# Swapping side chains in an antibody against 6-carboxy-5,6,7,8-tetrahydropterin synthase

The antibody Fv studied here covers a surface of helices and connecting loops on bacterial 6-carboxy-5,6,7,8-tetrahydropterin synthase. This patch mixes nonpolar side chains with charged groups and exposed backbone.

Target sequence: MYYVTKRLEISAAHRLDLSYESKCTSMHGHNWIITVHCRAEELNADGMVVDFTDIKRTVLGALDHRCLNDILPFNPTAENIARWICDNVEHCYRVDVRESEGNTASYEKDL

Starting design: VH: QVQLVQSGAEVKKPGASVKVSCKASGYTFADLFMHWVRQAPGQGLEWMGYILPYALIIKYNEKFKGKATMTSDTSASTAYMELSSLRSDDTAVYYCARLGTRPDKRAYWGQGTTVTVSS VL: DIVMTQSPSTLSASVGDRVTITCKASQSVDYYLAWYQQKPGKAPKLLISDASSLQSGVPSRFSGSGSGTEFTLTISSLQPDDFATYFCQQMLSSPLTFGQGTKLEIK

Backbone model:
């Protein structure tokens, strides 16, 4: 089994639909730290699990400098952002999304 | 006012290809996902995938990989879907759609393009 | 893939009836579930987003409920305009799968 990891930083805004009153229900931004974990049993024709530039293009292309509420059909929590990235990156099995210092959510596919 | 206007009906023979267009107006075309959905005669709806034109992010439903090719022309605010190596079971109505996002949660659908594949 | 299963496949009812259509997901989609109405020869029309949020311009006799894996669309008093096919769609995880549809017919 081959493994690769790509760490990215994006700047994006979001607003959360919460059942209680909070500052998070207003539009606000973060510098998000995103770690994408991919694996494969066999390498592609170029000897890679997945091209690191394809991971970057997918994550930054979709999310960087965007309001996440405008592009995602769900409440853009760190958990749901992690799941979305994992669903859209080939060979991805885990994503960590750090919203701010000390606040990290993860999504991992079942084996 | 958001509108999605699709190209007209097509009749094709098996083995041919077809390219369906979807011209968008009333919003910034490049900034939002465009989805494609098919409906075979008398059948349900099948999500085919989406494209984000700005970043050229494309996600296919695995069922349609190799059959469908999604592209866009941002200068014309137009999304395209090409179907290759047509078979009779590719006969369907093909819709483009802007599915609801969190802020307004509205959905907008093209009128549909009927593709008929017959000998 | 998250499989969406609707029941019943066909439902016969009369004007004024209360009807309920069920959509079941093979795994949790939280509340990220949409309901559509489709009439013959027309594109689908969004009725409800996020399981229960009624779209602008949709009559208040339509309501949605549920979360996780089981969802319902309820029409409290059927009108002639409501005879159509209804679809659910999960919006959480690609592929964004639809239910197979429920055809609502005049009894």
């Amino acid at each position: 089994m081959y493994y690769v990891t790509k760490r990215l930083e994006i700047s994006a805004a979001h607003r959360l639909d919460l059942s209680y009153e909070s500052k998070c229900t207003s539009m606000h931004g973060h510098n998000w730290i995103i770690t994408v974990h991919c694996r494969a049993e066999e390498l592609n024709a170029d000897g890679m699990v997945v091209d690191f530039t394809d991971i970057k293009r997918t994550v930054l292309g979709a999310l960087d400098h965007r309001c996440l509420n405008d592009i995602l059909p769900f409440n853009p929590t760190a958990e749901n952002i992690a799941r979305w990235i994992c669903d859209n990156v080939e060979h991805c099995y885990r994503v960590d999304v750090r919203e701010s210092e000390g606040n990290t959510a993860s999504y991992e596919k079942d084996l | 006012q958001v509108q999605l206007v699709q190209s007209g009906a097509e009749v094709k023979k098996p083995g041919a290809s077809v390219k369906v267009s979807c011209k968008a107006s009333g919003y910034t075309f490049a900034d939002l996902f465009m989805h494609w959905v098919r409906q075979a005669p008398g059948q349900g709806l099948e999500w085919m995938g989406y494209i984000l034109p700005y970043a050229l992010i494309i996600k296919y439903n695995e069922k349609f990989k190799g059959k469908a090719t999604m592209t866009s022309d941002t200068s014309a605010s137009t999304a395209y879907m090409e179907l290759s190596s047509l078979r009779s079971d590719d006969t369907a109505v093909y819709y483009c759609a802007r599915l609801g996002t969190r802020p307004d949660k509205r959905a907008y659908w093209g009128q549909g393009t009927t593709v008929t594949v017959s000998s | 893939d998250i499989v969406m299963t609707q029941s019943p496949s066909t439902l016969s009812a009369s004007v004024g009836d209360r009807v309920t259509i069920t959509c079941k997901a093979s795994q949790s989609v939280d509340y990220y579930l949409a309901w559509y109405q489709q009439k013959p020869g027309k594109a689908p029309k969004l009725l409800i987003s996020d399981a229960s949020s009624l779209q602008s311009g949709v009559p208040s006799r339509f309501s949605g409920s549920g979360s996780g894996t089981e969802f319902t669309l309820t029409i409290s008093s059927l009108q002639p305009d409501d005879f159509a096919t209804y679809f659910c769609q999960q919006m959480l995880s690609s592929p964004l799968t639809f239910g197979q549809g429920t055809k609502l017919e005049i009894k």

All structures and outcomes come from computed models of the interface, and none has been checked by experiment. Numbering runs sequentially along each chain, with antibody residues marked heavy or light. Each variant is compared with the template, the best design so far, which is initially the starting design.

## Heavy Y54F

Q: What happens when heavy Y54F removes a hydroxyl from CDR-H2?

A: The swap is predicted to be harmless, and the template stays. Heavy Tyr54 only grazes target Gly61 and Arg66, and phenylalanine still brushes Gly61, so the hydroxyl seems to add little. Elsewhere, heavy Phe33 and Thr101 lose contacts without evident cost.

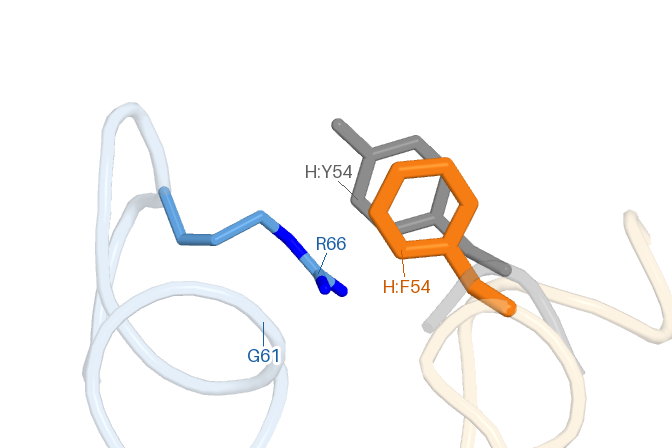
Heavy Y54F is shown near target Gly61 and Arg66, with the old side chain gray, the new one orange and target residues blue. In every panel, a dashed line is a polar contact in that particular model; the discussion ignores those that don't recur across predictions.

## Light Y32W

Q: How does light Y32W, a larger aromatic in CDR-L1, fare?

A: It scores far below the template and is dropped. Light Tyr32 rests against target Phe74 and Asn75, hydrogen bonding to Asn80 and the Asn75 backbone. The tryptophan variant cannot be placed reliably, so crowding and loss of the hydroxyl are only possible explanations.

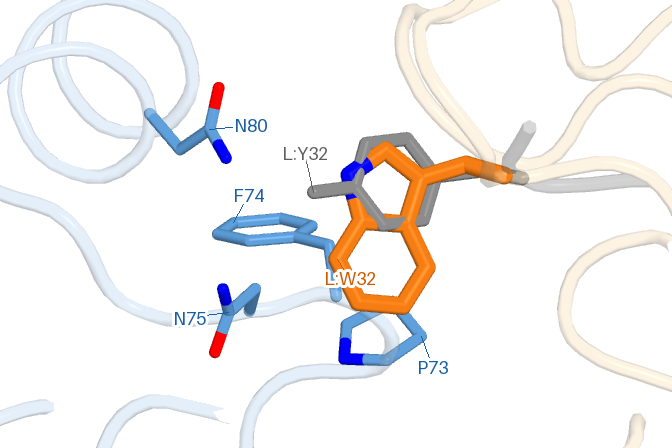
Light Y32W is shown with target Pro73, Phe74, Asn75 and Asn80.

## Heavy R102T

Q: Heavy R102T puts a short, neutral residue in CDR-H3. What follows?

A: Predicted affinity holds about level, and the template is unchanged. Heavy Arg102 lies against target Asn69, and their backbones share a hydrogen bond. Threonine makes no lasting contact, and heavy Thr101 loses its bond to the target Asp70 backbone. The contacts do not explain why these losses cost so little.

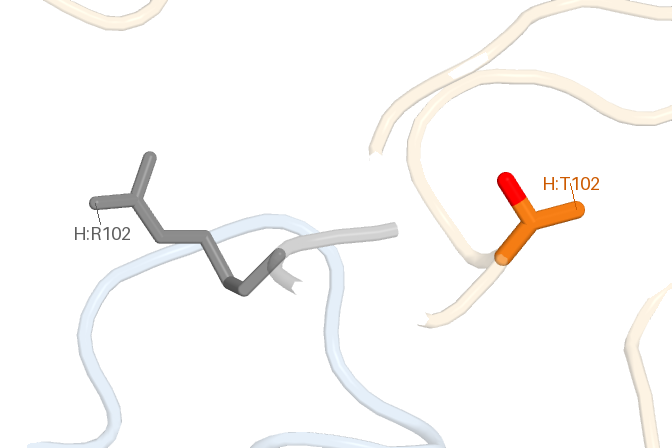
Heavy R102T is shown with the old binder overlaid on the new pose and no target residue near enough to draw.

## Heavy G100L and light D50N

Q: What comes of pairing heavy G100L in CDR-H3 with light D50N in CDR-L2?

A: The pair scores about level with the template, and neither swap is kept. Both original residues skim target Pro73. The leucine also brushes target Leu72, while the asparagine has no stable contact. Nearby gains and losses may cancel: heavy Arg102 gains a salt bridge to target Asp70 as heavy Thr101 loses its bond there, and heavy Leu32 replaces heavy Phe33 against target Ile71.

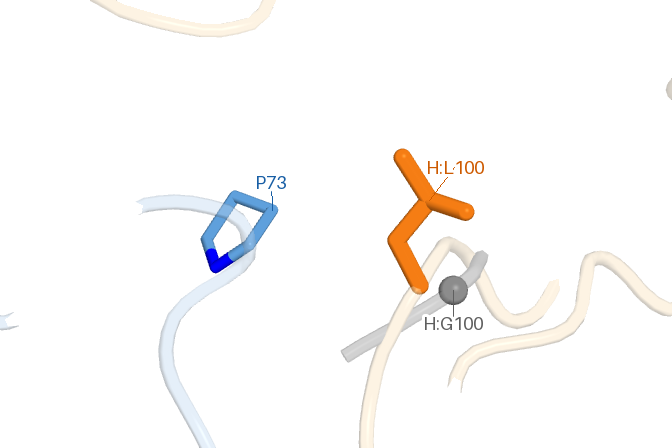
Heavy G100L is shown beside target Pro73.

## Heavy D31Y

Q: What does heavy D31Y, an aromatic in place of an acid in CDR-H1, do?

A: It is expected to hurt, so aspartate stays. Heavy Asp31 hydrogen bonds through its backbone to target Arg66. Tyrosine could in principle do likewise, but its variant yields no trustworthy pose. A small, negative side chain may suit the neighborhood of that arginine better.

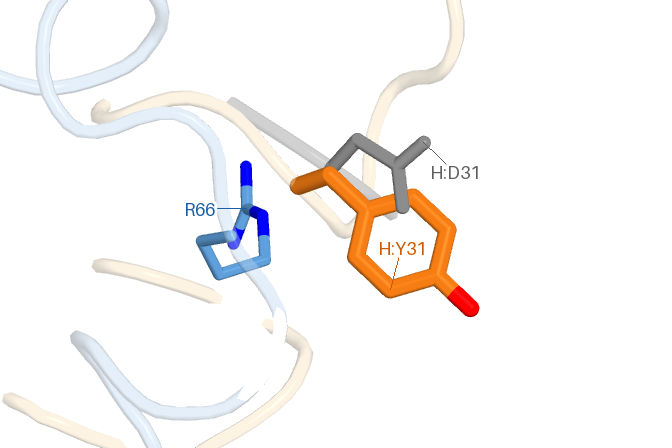
Heavy D31Y is shown beside target Arg66.

## Heavy R102M

Q: How does heavy R102M, a long but uncharged replacement in CDR-H3, compare?

A: Predicted affinity hardly moves, and the template keeps arginine. Methionine preserves both the packing and the backbone hydrogen bond with target Asn69. Together with the threonine result, this suggests that the present template needs no positive charge here.

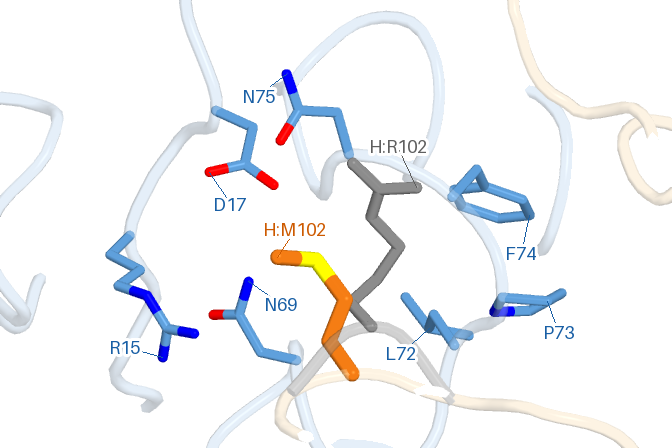
Heavy R102M is shown among target residues including Asn69, Leu72, Pro73 and Phe74.

## Heavy Y54R

Q: Heavy Y54R brings a positive charge into CDR-H2. What is the effect?

A: Predicted affinity rises, and this variant becomes the template. Where tyrosine only skims the surface, heavy Arg54 hydrogen bonds to the backbone of target Gly61. Arginine is a flexible donor, well suited to reaching a carbonyl. In this template, that bond may outweigh repulsion from nearby target Arg66.

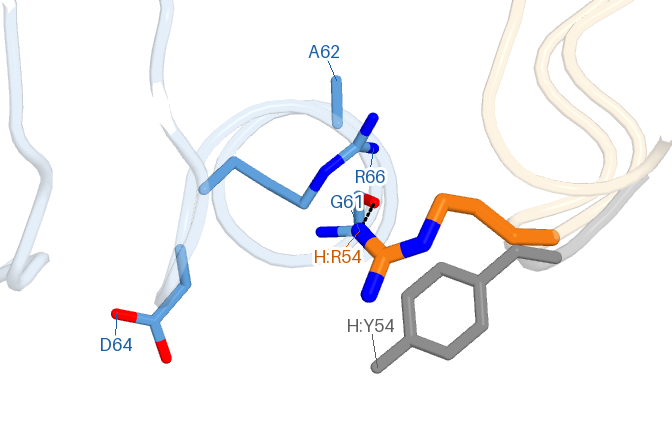
Heavy Y54R is shown with target Gly61, Ala62, Asp64 and Arg66.

## Light M91Y

Q: What happens when light M91Y places a ring in CDR-L3?

A: The variant is expected to be a much weaker binder and is set aside. Light Met91 sits against target Pro73, whereas the tyrosine variant has no dependable placement. A rigid ring may be harder to fit than methionine in these particular surroundings, though no contacts confirm this.

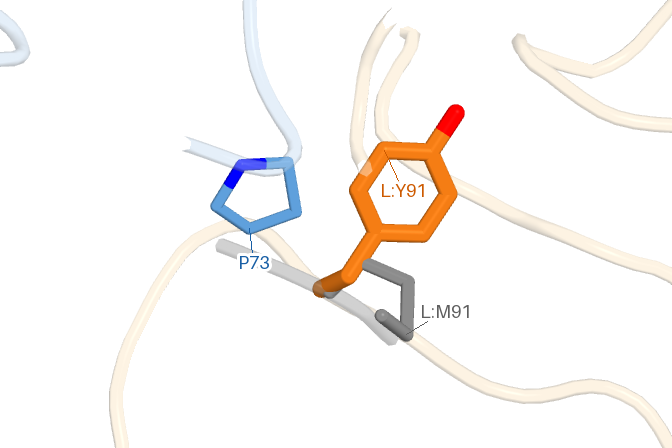
Light M91Y is shown near target Pro73, with the variant overlaid on the earlier design's pose.

## Heavy P103S

Q: Heavy P103S exchanges a CDR-H3 proline for serine. How does it score?

A: It scores far above the template and takes its place. Proline makes no consistent contact, while serine bonds to the target Asn69 backbone through both its backbone and its side chain. It also nestles against target Asp70 and hydrogen bonds to it.

Next door, heavy Arg102 gains bonds to the backbone of target Leu72 and Pro73, although light Tyr32 loses its bond to target Asn80. Serine offers a backbone NH, a hydroxyl and flexibility that proline lacks, which probably lets CDR-H3 settle along the target.

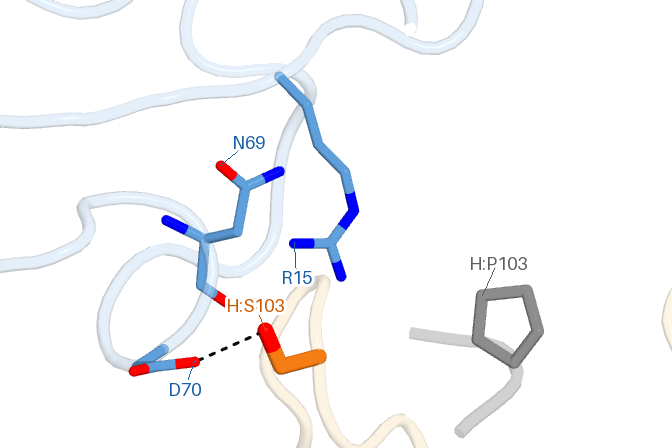
Heavy P103S is shown with target Arg15, Asn69 and Asp70, with the old binder overlaid on the new pose.

## Heavy Y50M

Q: What does heavy Y50M, which removes a ring from CDR-H2, change?

A: It is expected neither to help nor to hurt, so tyrosine remains. Heavy Tyr50 hydrogen bonds to target Trp84 and Asn88, while methionine merely brushes Asn88. Those bonds may be dispensable, or a new one from light Gln27 to target Arg83 may compensate.

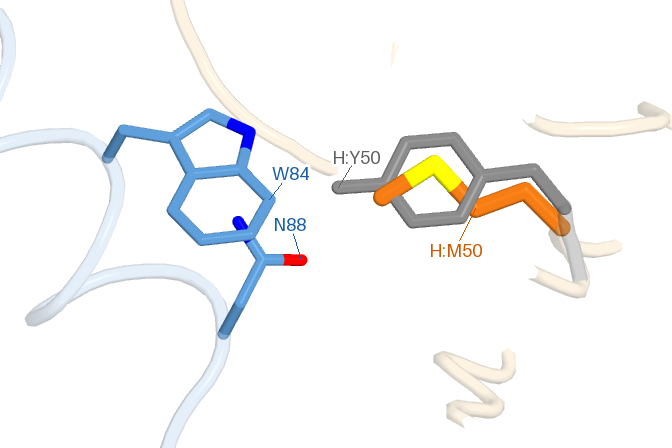
Heavy Y50M is shown with target Trp84 and Asn88.

## Heavy I57V and light M91Y

Q: How do heavy I57V in CDR-H2 and light M91Y in CDR-L3 fare together?

A: The pair is predicted to be helpful, and both swaps enter the template. The smaller valine keeps isoleucine's contacts with target Thr58 and Gly61 but gives up Ala62. Light Tyr91 lies against target Pro73, as methionine does. Light Ser94 gains packing with target Asp87, while heavy Ala55 loses a bond to target Arg57.

Neither swap can take the credit alone. Light M91Y scores poorly in the earlier template, so its effect appears to depend on heavy Ser103, heavy Val57 or both.

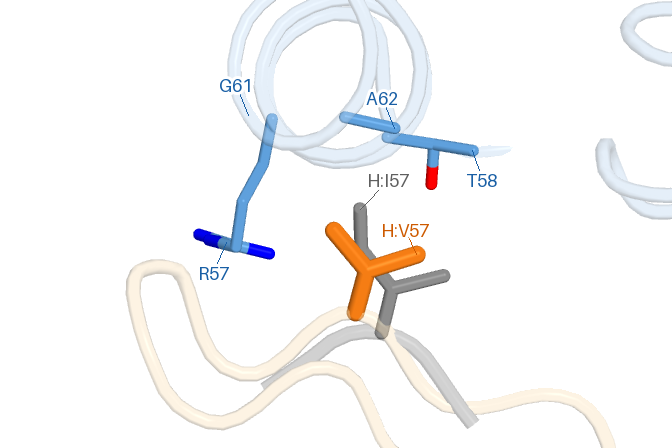
Heavy I57V is shown with target Arg57, Thr58, Gly61 and Ala62.

## Light S94T

Q: Light S94T adds a methyl group in CDR-L3. What results?

A: The variant scores about the same, and serine stays. Both residues rest against target Asp87 and bond to it through their backbone, which may explain the tolerance. Neighboring light Ser93 loses its own bond to that aspartate with no clear penalty.

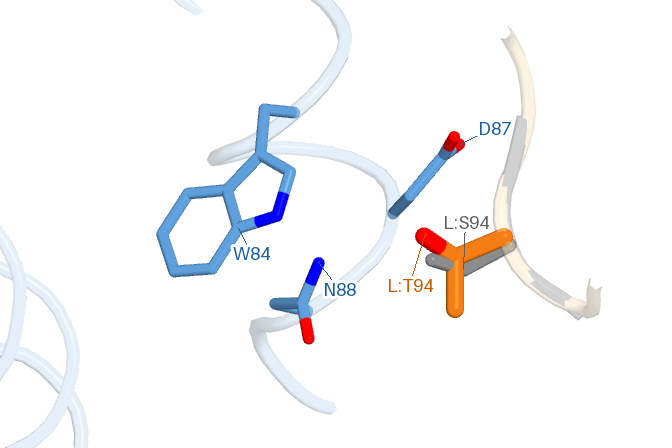
Light S94T is shown with target Trp84, Asp87 and Asn88.

## Heavy L32E and light Y32F

Q: What is the combined effect of heavy L32E in CDR-H1 and light Y32F in CDR-L1?

A: Predicted affinity falls sharply, and both swaps are discarded. Heavy Leu32 lightly contacts target Arg66, Asp70 and Ile71, whereas glutamate finds no stable partner. Light Phe32 lies against target Phe74 and Asn75 but lacks tyrosine's bond to the Asn75 backbone. Light Ser94 also loses its packing with target Asp87. The missing hydroxyl, an acid near target Asp70, or both could be responsible.

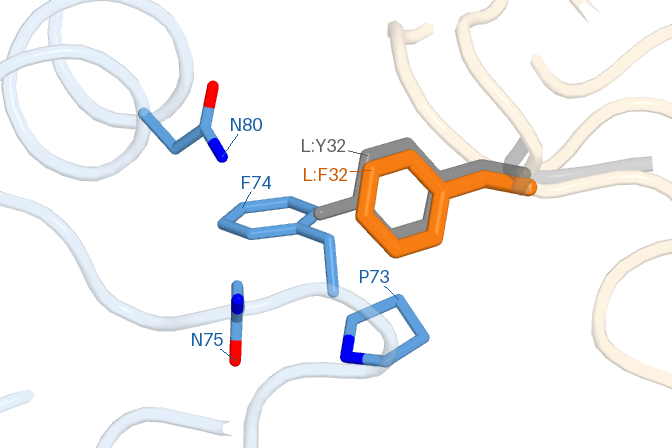
Light Y32F is shown with target Pro73, Phe74, Asn75 and Asn80.

## Heavy L52H

Q: How does heavy L52H, a polar ring in CDR-H2, perform?

A: It is predicted to be harmful, so leucine is retained. Heavy Leu52 makes a nonpolar contact with target Ala62, while histidine only grazes target Arg66. Heavy Val57 loses its packing with target Gly61, and heavy Asp31 trades its backbone bond to target Arg66 for a salt bridge. Leucine probably fits this stretch of helix more snugly.

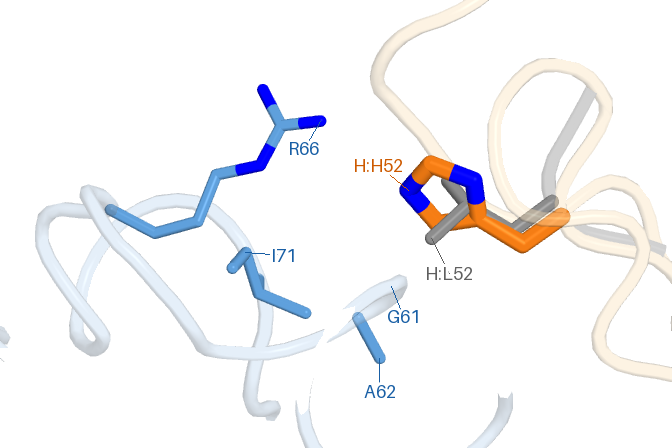
Heavy L52H is shown with target Gly61, Ala62, Arg66 and Ile71.

## Heavy R54H

Q: What happens when heavy R54H shortens this CDR-H2 side chain?

A: The variant is expected to bind about equally well, and arginine stays. Heavy Arg54 bonds to the target Gly61 backbone and leans on target Arg66, while histidine holds no lasting contact. Relief of charge repulsion may offset those losses, so arginine's bond appears optional here.

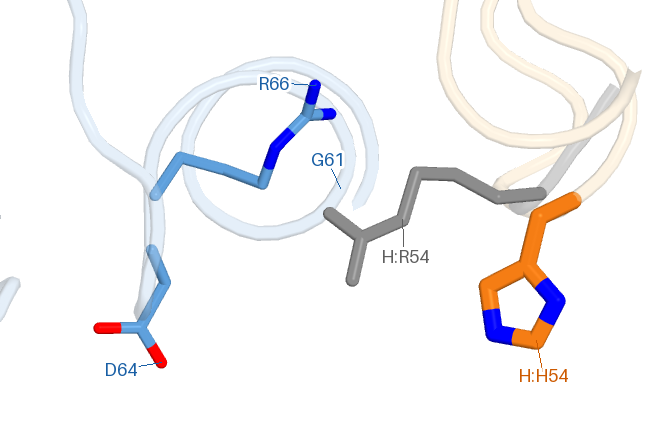
Heavy R54H is shown with target Gly61, Asp64 and Arg66.

## Heavy G100S

Q: Heavy G100S adds a small polar side chain to CDR-H3. How does it compare?

A: Predicted affinity is essentially unchanged, and glycine remains. Either residue just skims target Pro73. Light Ser94 gains a bond to target Asn88, perhaps balancing lost contacts from heavy Tyr50 to target Trp84 and from light Leu92 to target Phe74.

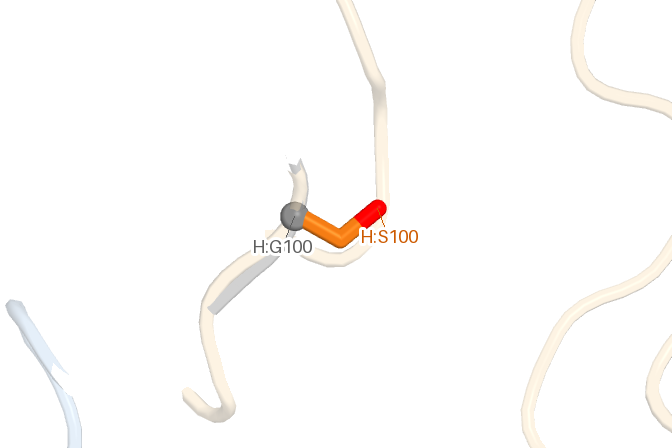
Heavy G100S is shown with no target residue near enough to draw.

## The final template

The best design overall carries heavy Y54R, I57V and P103S with light M91Y. It scores far above the start, and its interface is modelled with confidence.

Final sequence: VH: QVQLVQSGAEVKKPGASVKVSCKASGYTFADLFMHWVRQAPGQGLEWMGYILPRALVIKYNEKFKGKATMTSDTSASTAYMELSSLRSDDTAVYYCARLGTRSDKRAYWGQGTTVTVSS VL: DIVMTQSPSTLSASVGDRVTITCKASQSVDYYLAWYQQKPGKAPKLLISDASSLQSGVPSRFSGSGSGTEFTLTISSLQPDDFATYFCQQYLSSPLTFGQGTKLEIK

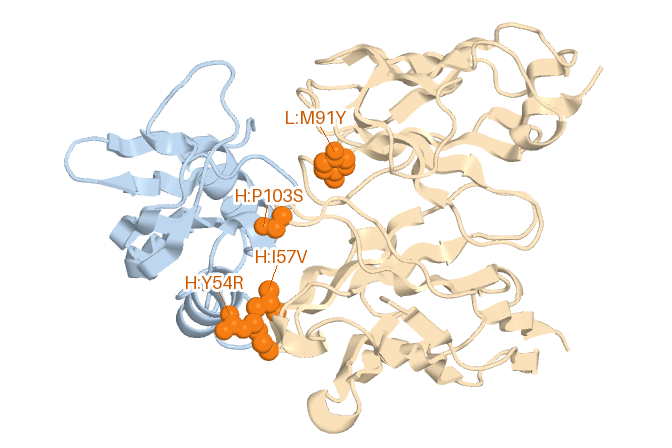
The whole final complex is shown with the target pale blue, the binder pale orange and side chains that differ from the start as orange spheres.

## What this target wants from a binder

The predictions favor a CDR-H3 that hydrogen bonds along target Asn69 to Pro73. The clearest preference is for small, polar serine over proline at heavy 103. Heavy 100 tolerates change, as does heavy 102, although the latter is tested only beside proline.

Against the helix bearing target Thr58, Gly61 and Ala62, the models favor aliphatic side chains at heavy 52 and 57, with arginine or histidine at heavy 54. Over target Pro73 to Asn75, they favor tyrosine at light 32 and packing from light 91, where tyrosine succeeds only alongside heavy Ser103 and Val57. Light 92 to 94 and heavy 50 cover target Arg83 to Asn88, where some individual hydrogen bonds appear replaceable.

The predictions argue against tryptophan at light 32, tyrosine at heavy 31, histidine at heavy 52, and glutamate at heavy 32 combined with phenylalanine at light 32.